# Mutating a nanobody against citrate lyase acyl carrier protein

Target, bacterial citrate lyase acyl carrier protein: MNIKKQAISGTLLSNDCLVAIEPGDGDIEIQIESIVKDAFGDQIEKAIREKLSEMNIVSCRVKIEDKGALDCTIKARVEVAVNRSYE

Starting nanobody, numbered sequentially like the target: DVQLVESGGGLVQPGGSLRLSCAASGRTISNDIMGWFRQAPGKAREFVVAIESDGITHDAVSLEGRFTISRDNAKNTVYLQINSLRPEDTAVYYCASVRAVFGSARSPFDFRLYWGQGTLVTVSS

Predicted starting complex, target first:
Amino acid sequence: MNIKKQAISGTLLSNDCLVAIEPGDGDIEIQIESIVKDAFGDQIEKAIREKLSEMNIVSCRVKIEDKGALDCTIKARVEVAVNRSYE
Amino acid sequence: DVQLVESGGGLVQPGGSLRLSCAASGRTISNDIMGWFRQAPGKAREFVVAIESDGITHDAVSLEGRFTISRDNAKNTVYLQINSLRPEDTAVYYCASVRAVFGSARSPFDFRLYWGQGTLVTVSS
């Protein structure tokens, strides 16, 4: 699947995140800003990559600004952003 | 980039209702996440409600659903309906806009947060 346009999802709440996605250059590039990046940055990246793989996305650029979101919240925001990007 | 101007604040009695407006200019906000925050005297600015581009809303649980956000993309405007006003709702209310600035592979994209100047709501008996 190819991301067709730029999209954004999420909120500014504590324990939530903002996710932005756009078309990629043939691979998946993930930018992470998080208040817990040093401790959980790899876990955040893994959650994003798992959701993208589940949705058959092989090329995109993603930015997440995380304020302590659970993995399930991160995955939900990624899914919404991907769905908005198809249109 | 975008300028946000809030209006509709004023003095109201407890139990009353008020509708605030946030008019945006300089850029279309239809693809932005829009929100309302408030700051009571001597307090930190706190989240009230947000609305995503497709109309999904989020509100602070502690406010018990008394605050409803809506958007009118044709007018480039966001509204806040405040019901059952209480004295503790006295605050300056700020409109906010969040968008992503998308870049190239050499320039990472970023989130941009824009604020209005605020409108004062005073709730007193």

All structures and binding changes here are computed predictions, and none has been checked by measurement.

## Step 1: D54E, F102L, F109Q

The binder's Asp54 forms a salt bridge with target Arg84. In CDR3, Phe102 lies against target Gln6, Ala20 and Glu22, while Phe109 covers target Ala20, Glu22 and Arg61 through Lys63. What happens when all three change?

Result: Predicted binding is reduced, and no reliable complex emerges. Losing both rings may cost packing, but no single mutation can be blamed. The starting design remains the parent, the best so far.

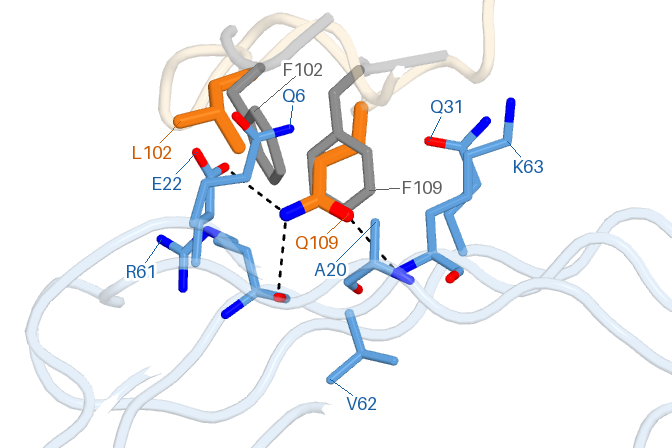
F109Q and F102L near target Gln6, Ala20, Glu22 and Lys63, with old side chains gray, new ones orange and target residues blue. Throughout, dashed lines are the polar contacts of just the one model drawn; the description keeps to bonds found in a majority of the models.

## Step 2: F102I

Can isoleucine alone take over Phe102's contacts with target Gln6, Ala20 and Glu22?

Result: Predicted affinity falls, and the parent stays. The binder's placement is uncertain, so contacts cannot explain the loss.

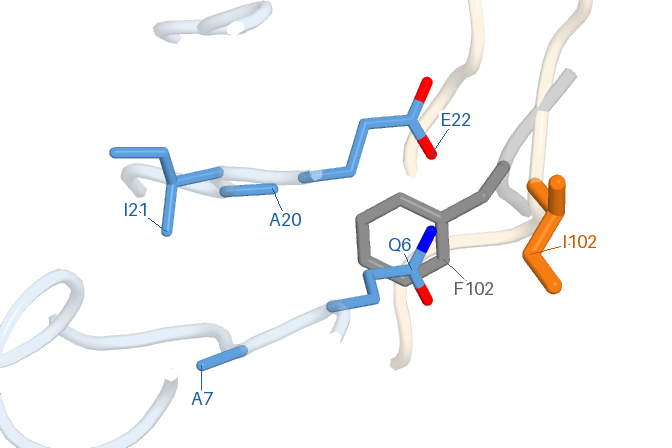
F102I beside target Gln6, Ala20 and Glu22.

## Step 3: A105E

Ala105 in CDR3 only grazes target Arg61. What does an acid do here?

Result: Predicted binding is essentially unchanged. Glu105 finds no lasting partner, which probably explains the indifference. It is not kept.

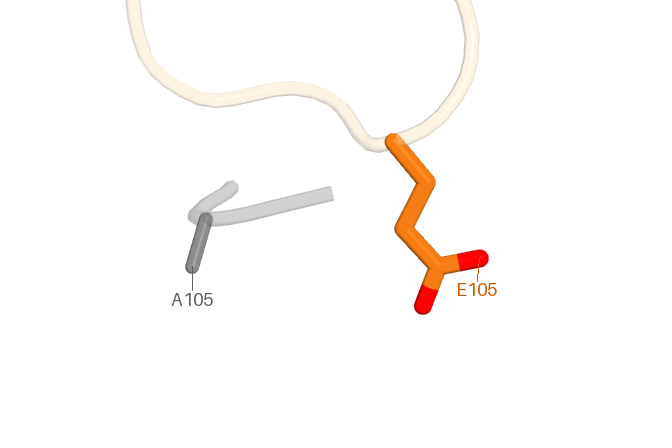
A105E, with the old binder overlaid on the new pose and no target residue near enough to draw.

## Step 4: F111I

Phe111 in CDR3 rests on the target's strands, at Ile8, Leu18 through Ala20 and Lys63 through Glu65. How does a smaller hydrophobic residue fare?

Result: Predicted affinity rises sharply, making this the new parent. Ile111 gives up target Val19 and Ile64 but holds the rest, while binder Ala100 gains target Gln6 and Phe109 gains target Ile21. Isoleucine's compact, branched shape may let the loop settle better.

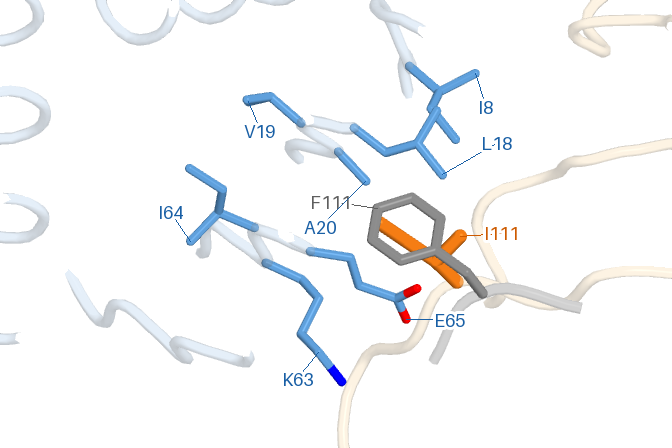
F111I among target Ile8, Leu18, Ala20, Lys63 and Glu65.

## Step 5: V98F, F109L, I111Y

Val98 touches target Leu18, Phe109 spans target Ala20 through Glu22 and Arg61 through Lys63, and Ile111 sits on target Ile8, Leu18 and Ala20. Can CDR3 carry its rings in different places?

Result: The combination is computed to be strongly unfavorable and is dropped. No dependable pose is found, though two new rings near target Leu18 could plausibly crowd each other.

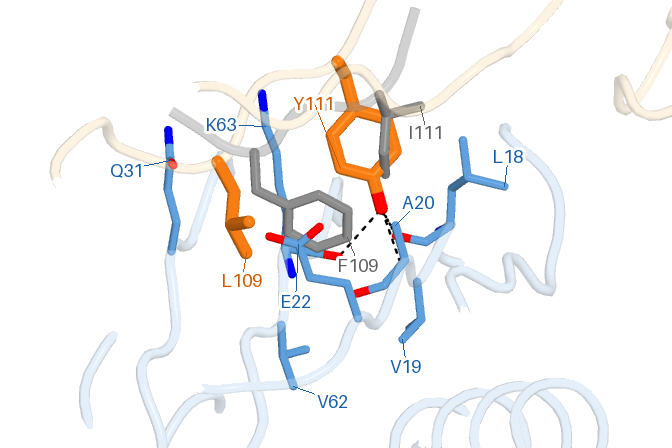
F109L and I111Y near target Leu18, Ala20, Glu22 and Lys63.

## Step 6: E52Q, H58V

In CDR2, Glu52 pairs with target Arg84 and hydrogen-bonds to the backbone of target Gly10. His58 leans on target Thr11. How do an amide and a valine compare?

Result: The predicted effect is strongly negative, so the parent stands. Gln52 keeps the Gly10 bond and Val58 still meets Thr11, but the Arg84 salt bridge becomes a plain hydrogen bond. Lost charge is a likely cause, though H58V may contribute.

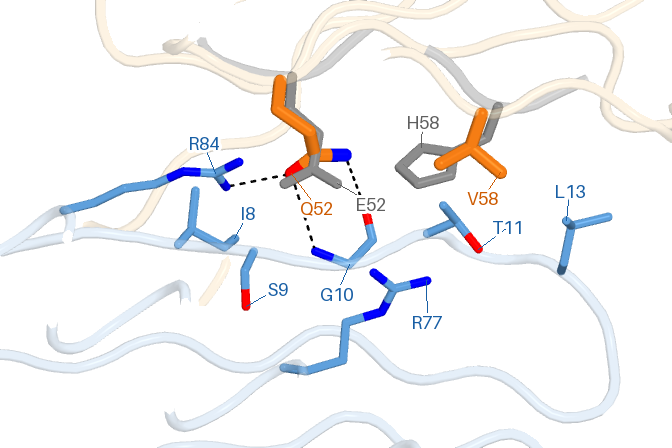
E52Q and H58V with target Gly10, Thr11 and Arg84.

## Step 7: R99Y, P108R, F109N

Arg99 brushes target Ile8, and Pro108 brushes target Gln31. Phe109 makes its broad contact around target Ala20 and Val62. What follows when all three are replaced?

Result: Predicted binding is about the same, and the parent is retained. Tyr99 stays peripheral and Arg108 has no stable partner. Asn109 hydrogen-bonds to target Gln31, Arg61 and Lys63, while binder Phe102 moves onto target Ala20, Ile21 and Arg61. These gains may offset the missing ring and binder Asp110's lost salt bridge to target Lys63.

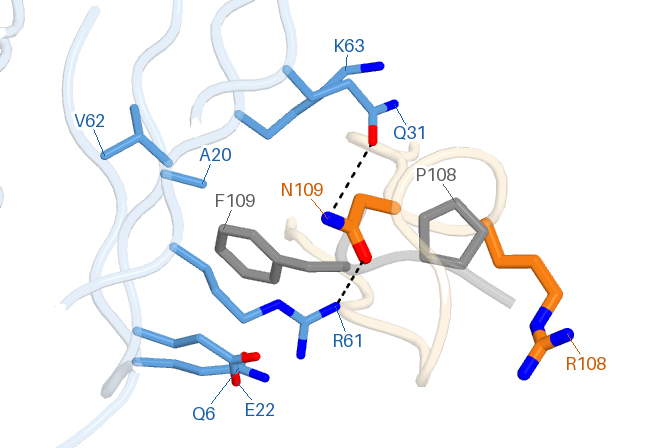
F109N and P108R near target Gln31, Arg61 and Lys63.

## Step 8: S53V, D54E, R99K

Ser53 skims target Arg84, Asp54 forms a salt bridge with it, and Arg99 skims target Ile8. Do these modest swaps matter?

Result: Predicted affinity falls steeply, and the set is discarded. Val53 loses touch, Glu54 keeps the salt bridge and Lys99 remains marginal. Such small contact changes do not account for the drop.

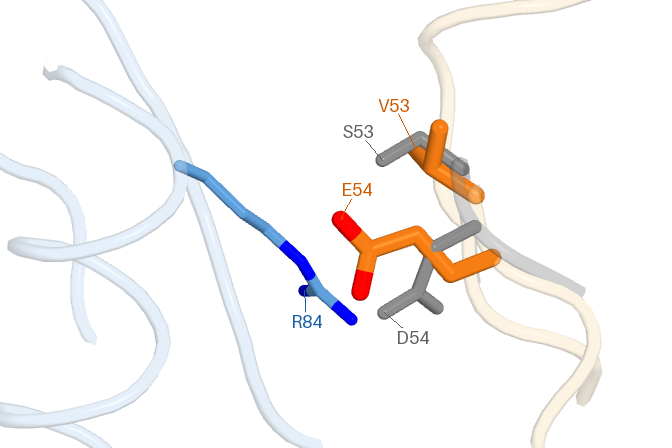
D54E and S53V beside target Arg84.

## Step 9: V101D, F109D

Val101 lightly touches target Gln6, and Phe109 covers the patch that includes target Ala20 and Glu22. How are two aspartates received?

Result: The pair is computed to be unfavorable and is not kept. Asp101 makes a backbone hydrogen bond to target Gln6, but Asp109 disengages. An acid probably suits this partly hydrophobic patch poorly, especially beside Glu22.

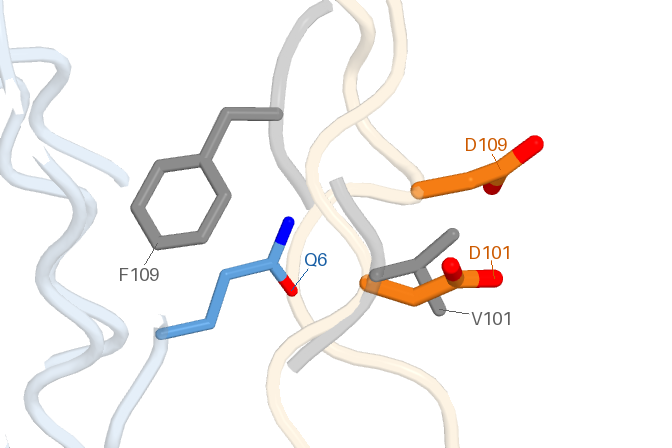
F109D and V101D with target Gln6, the old binder overlaid on the new pose.

## Step 10: I33L, I111M

Ile33 in CDR1 lies along target Ile8, Ser9 and Gly10, and Ile111 also reaches target Ile8. Will other hydrophobic residues serve?

Result: Predicted binding is greatly reduced, leaving the parent in place. Without a trustworthy pose, one can only suspect that shape matters at one or both sites.

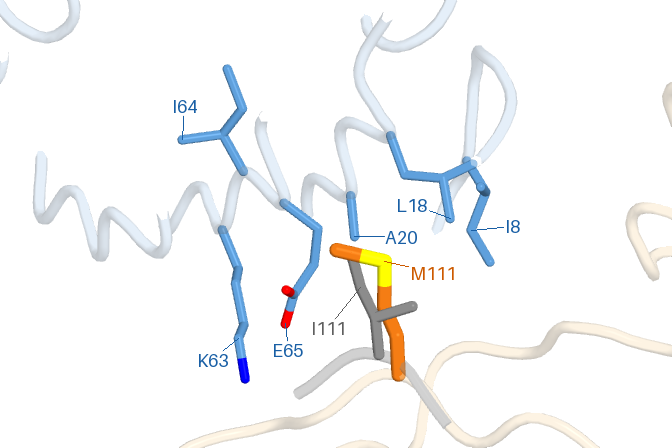
I111M among target Ile8, Leu18, Ala20 and Lys63.

## Step 11: I33T, D110H

Ile33 contacts target Ile8 through Gly10. Asp110 pairs with target Lys63 but also sits near the like-charged target Glu65. What do threonine and histidine bring?

Result: The predicted effect is heavily negative, and both are rejected. The complex cannot be modelled with confidence. Weaker hydrophobic contact, the removed charge or both could be responsible.

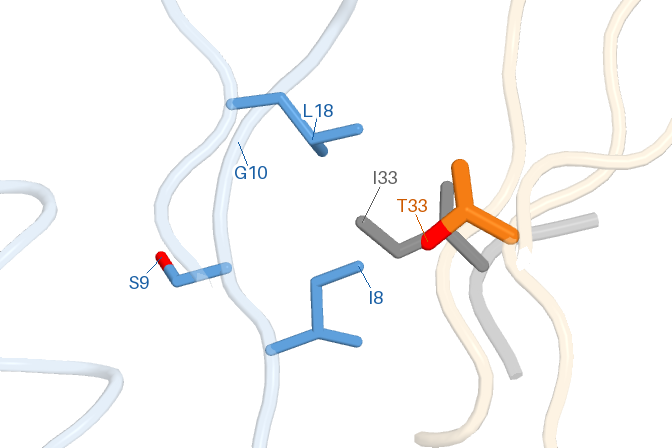
I33T beside target Ile8, Ser9, Gly10 and Leu18.

## Step 12: F102T, F109L

In this parent, Phe102 touches target Gln6 and Glu22, while Phe109 spans target Ala20 through Glu22 and Arg61 through Lys63. What if both rings go?

Result: Predicted binding is improved, and this becomes the parent. Leu109 preserves the ring's contacts, including a backbone hydrogen bond to target Gln31. Thr102 hydrogen-bonds to target Gln6, and binder Ser107 to target Gln31. Added polar contacts with little lost packing may explain the pair's gain.

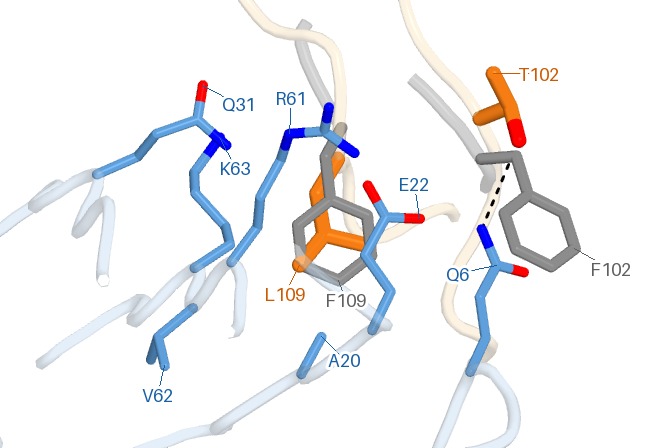
F109L and F102T near target Gln6, Ala20, Glu22 and Gln31.

## Step 13: N31V, S53G, S107G

Asn31 in CDR1 grazes target Lys5 and Ile8, Ser53 grazes target Arg84, and Ser107 hydrogen-bonds to target Gln31. How much do these small polar residues matter?

Result: Predicted affinity falls, so the parent is unchanged. Val31 and Gly107 make only faint contacts, and Gly53 none that lasts. Binder Thr102 gains a hydrogen bond to target Glu22, but Glu52 loses its bond to target Gly10, perhaps because CDR2 loosens.

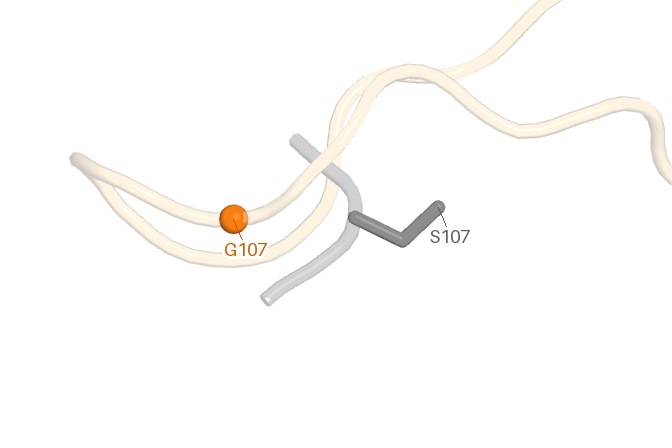
S107G, with the old binder overlaid on the new pose and no target residue within drawing range.

## Step 14: S53R

Ser53 sits at the fringe of target Arg84. What does a long, positive side chain do there?

Result: The mutation is computed to be unfavorable and is set aside. Arg53 forms a salt bridge with target Glu87 and lies against target Arg84, hydrogen-bonding to its backbone. It also brings positive charge close to target Lys5 and Arg84, which may outweigh those gains in this parent.

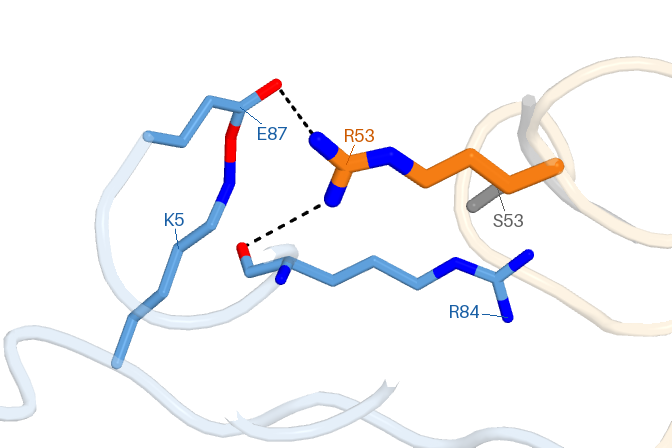
S53R among target Lys5, Arg84 and Glu87.

## Step 15: I33V, D54S, I111L

Ile33 rests on target Ile8 and Ser9, Asp54 pairs with target Arg84, and Ile111 occupies the patch around target Leu18. Can all three sites be varied together?

Result: Predicted affinity falls a long way, and the parent holds. No credible pose emerges, so the cost of the removed acid cannot be separated from that of the hydrophobic swaps.

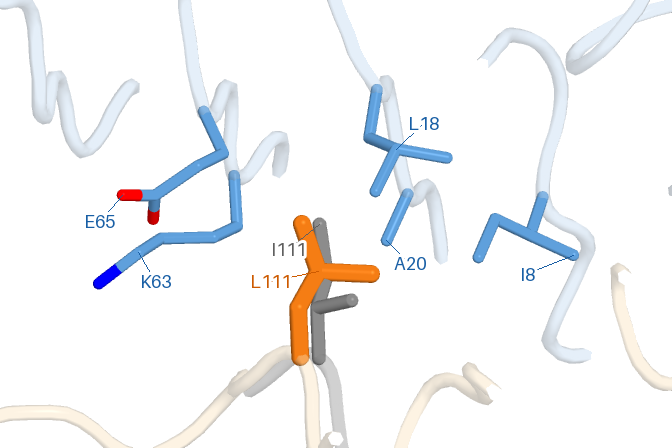
I111L near target Ile8, Leu18, Ala20 and Lys63.

## Step 16: I33S, R106S, I111L

Ile33 and Ile111 share target Ile8, while Arg106 in CDR3 has no regular partner. What comes of two serines and a leucine?

Result: Predicted binding is severely reduced, and none is kept. Leu111 meets the same residues as isoleucine, Ser106 only skims target Gln31, and Ser33 scarcely reaches target Ile8 and Gly10. Lost packing at 33 is the visible suspect, though Leu111 is not cleared.

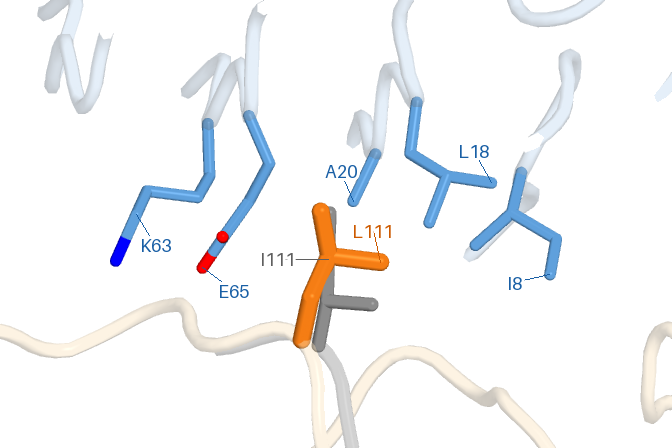
I111L against target Ile8, Leu18, Ala20, Lys63 and Glu65.

## Step 17: R99A, I111F, L113I

Arg99 brushes target Ile8, Ile111 sits firmly against it, and Leu113 makes no consistent contact. How does the original ring at 111 fare in this company?

Result: The predicted effect is negative, and the parent stays. Ala99 and Ile113 remain marginal. Phe111 regains target Val19 and Ile64, but binder Phe37 loses target Leu12 and Ala100 loses target Gln6. Consistent with step 4, the ring may hold its neighbors away.

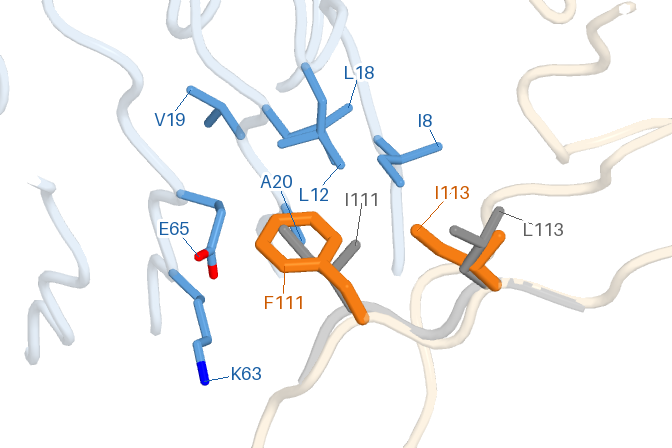
I111F and L113I near target Ile8, Leu12, Leu18 and Val19.

## Step 18: S107G

Ser107 hydrogen-bonds to target Gln31. What does glycine do here on its own?

Result: Predicted binding is effectively unchanged, so serine stays. Gly107 merely grazes target Arg61. The hydrogen bond seems dispensable, which points to N31V or S53G for the loss in step 13.

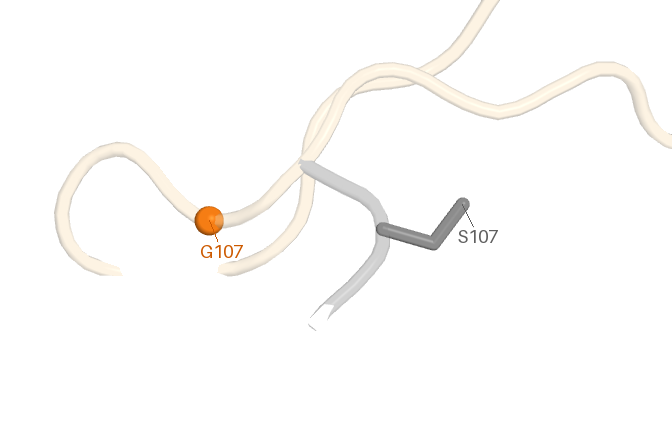
S107G in an overlay of the old binder on the new pose, with no target residue close enough to show.

## Step 19: E52D, S53R, D110E

Glu52 engages target Gly10 and Arg84, Ser53 skims that arginine, and Asp110 pairs with target Lys63 near target Glu65. What does rearranging these charges do?

Result: The trio is computed to be highly favorable and is carried forward. Asp52 keeps the Arg84 salt bridge but releases Gly10. Arg53 pairs with target Glu87, still close to target Lys5 and Arg84. Glu110 only brushes Lys63 and no longer crowds Glu65. Binder Phe47 gains target Leu12, while His58 gains its backbone and target Leu13.

S53R alone was unfavorable, so its companions matter. The shorter acid at 52 may let CDR2 reseat, or Glu110 may relieve repulsion.

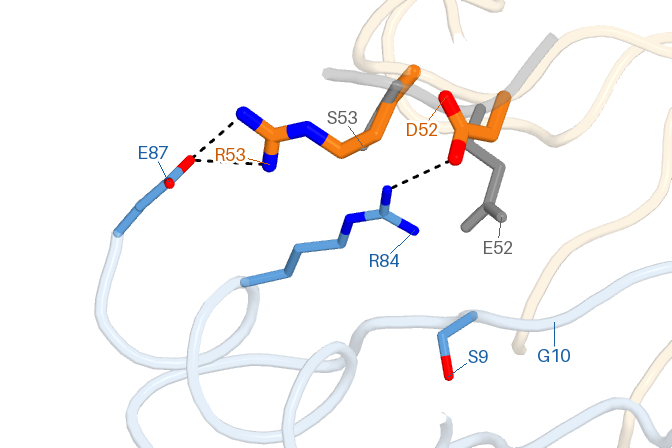
E52D and S53R with target Gly10, Arg84 and Glu87.

## The best design

The design from step 19 is best overall, with a confidently modelled interface and much stronger predicted binding than the start. It carries E52D, S53R, F102T, F109L, D110E and F111I.

Its sequence: DVQLVESGGGLVQPGGSLRLSCAASGRTISNDIMGWFRQAPGKAREFVVAIDRDGITHDAVSLEGRFTISRDNAKNTVYLQINSLRPEDTAVYYCASVRAVTGSARSPLEIRLYWGQGTLVTVSS

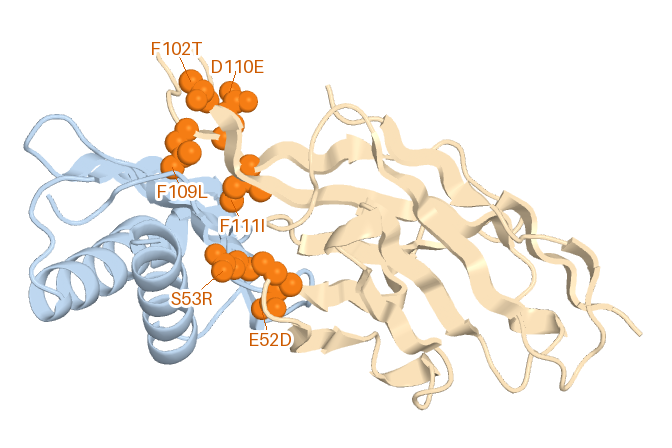
The whole final complex, with the target pale blue, the binder pale orange and side chains that differ from the start as orange spheres.

## What this target wants

On the target's strands, the predictions favor aliphatic side chains: binder Ile111 over target Ile8, Leu18 and Ala20, and Leu109 between target Ala20 and Lys63. Isoleucine over phenylalanine at 111 is the clearest single gain. Binder Ile33 looks worth keeping, though it was only ever changed alongside other residues. Binder Phe37, Phe47 and His58 cover the target loop around Leu12 and Leu13.

Around target Arg84, the predictions favor aspartates at binder positions 52 and 54. Arg53 can reach target Glu87, but was favored only together with Asp52 and Glu110. Near target Gln6, a small hydrogen-bonding residue works at binder position 102 when paired with Leu109.

The predictions argue against rings at 111, isoleucine at 102 and, less certainly, an acid at 109 or neutralizing the CDR2 acids. The tested changes at binder positions 105 and 107 make little predicted difference.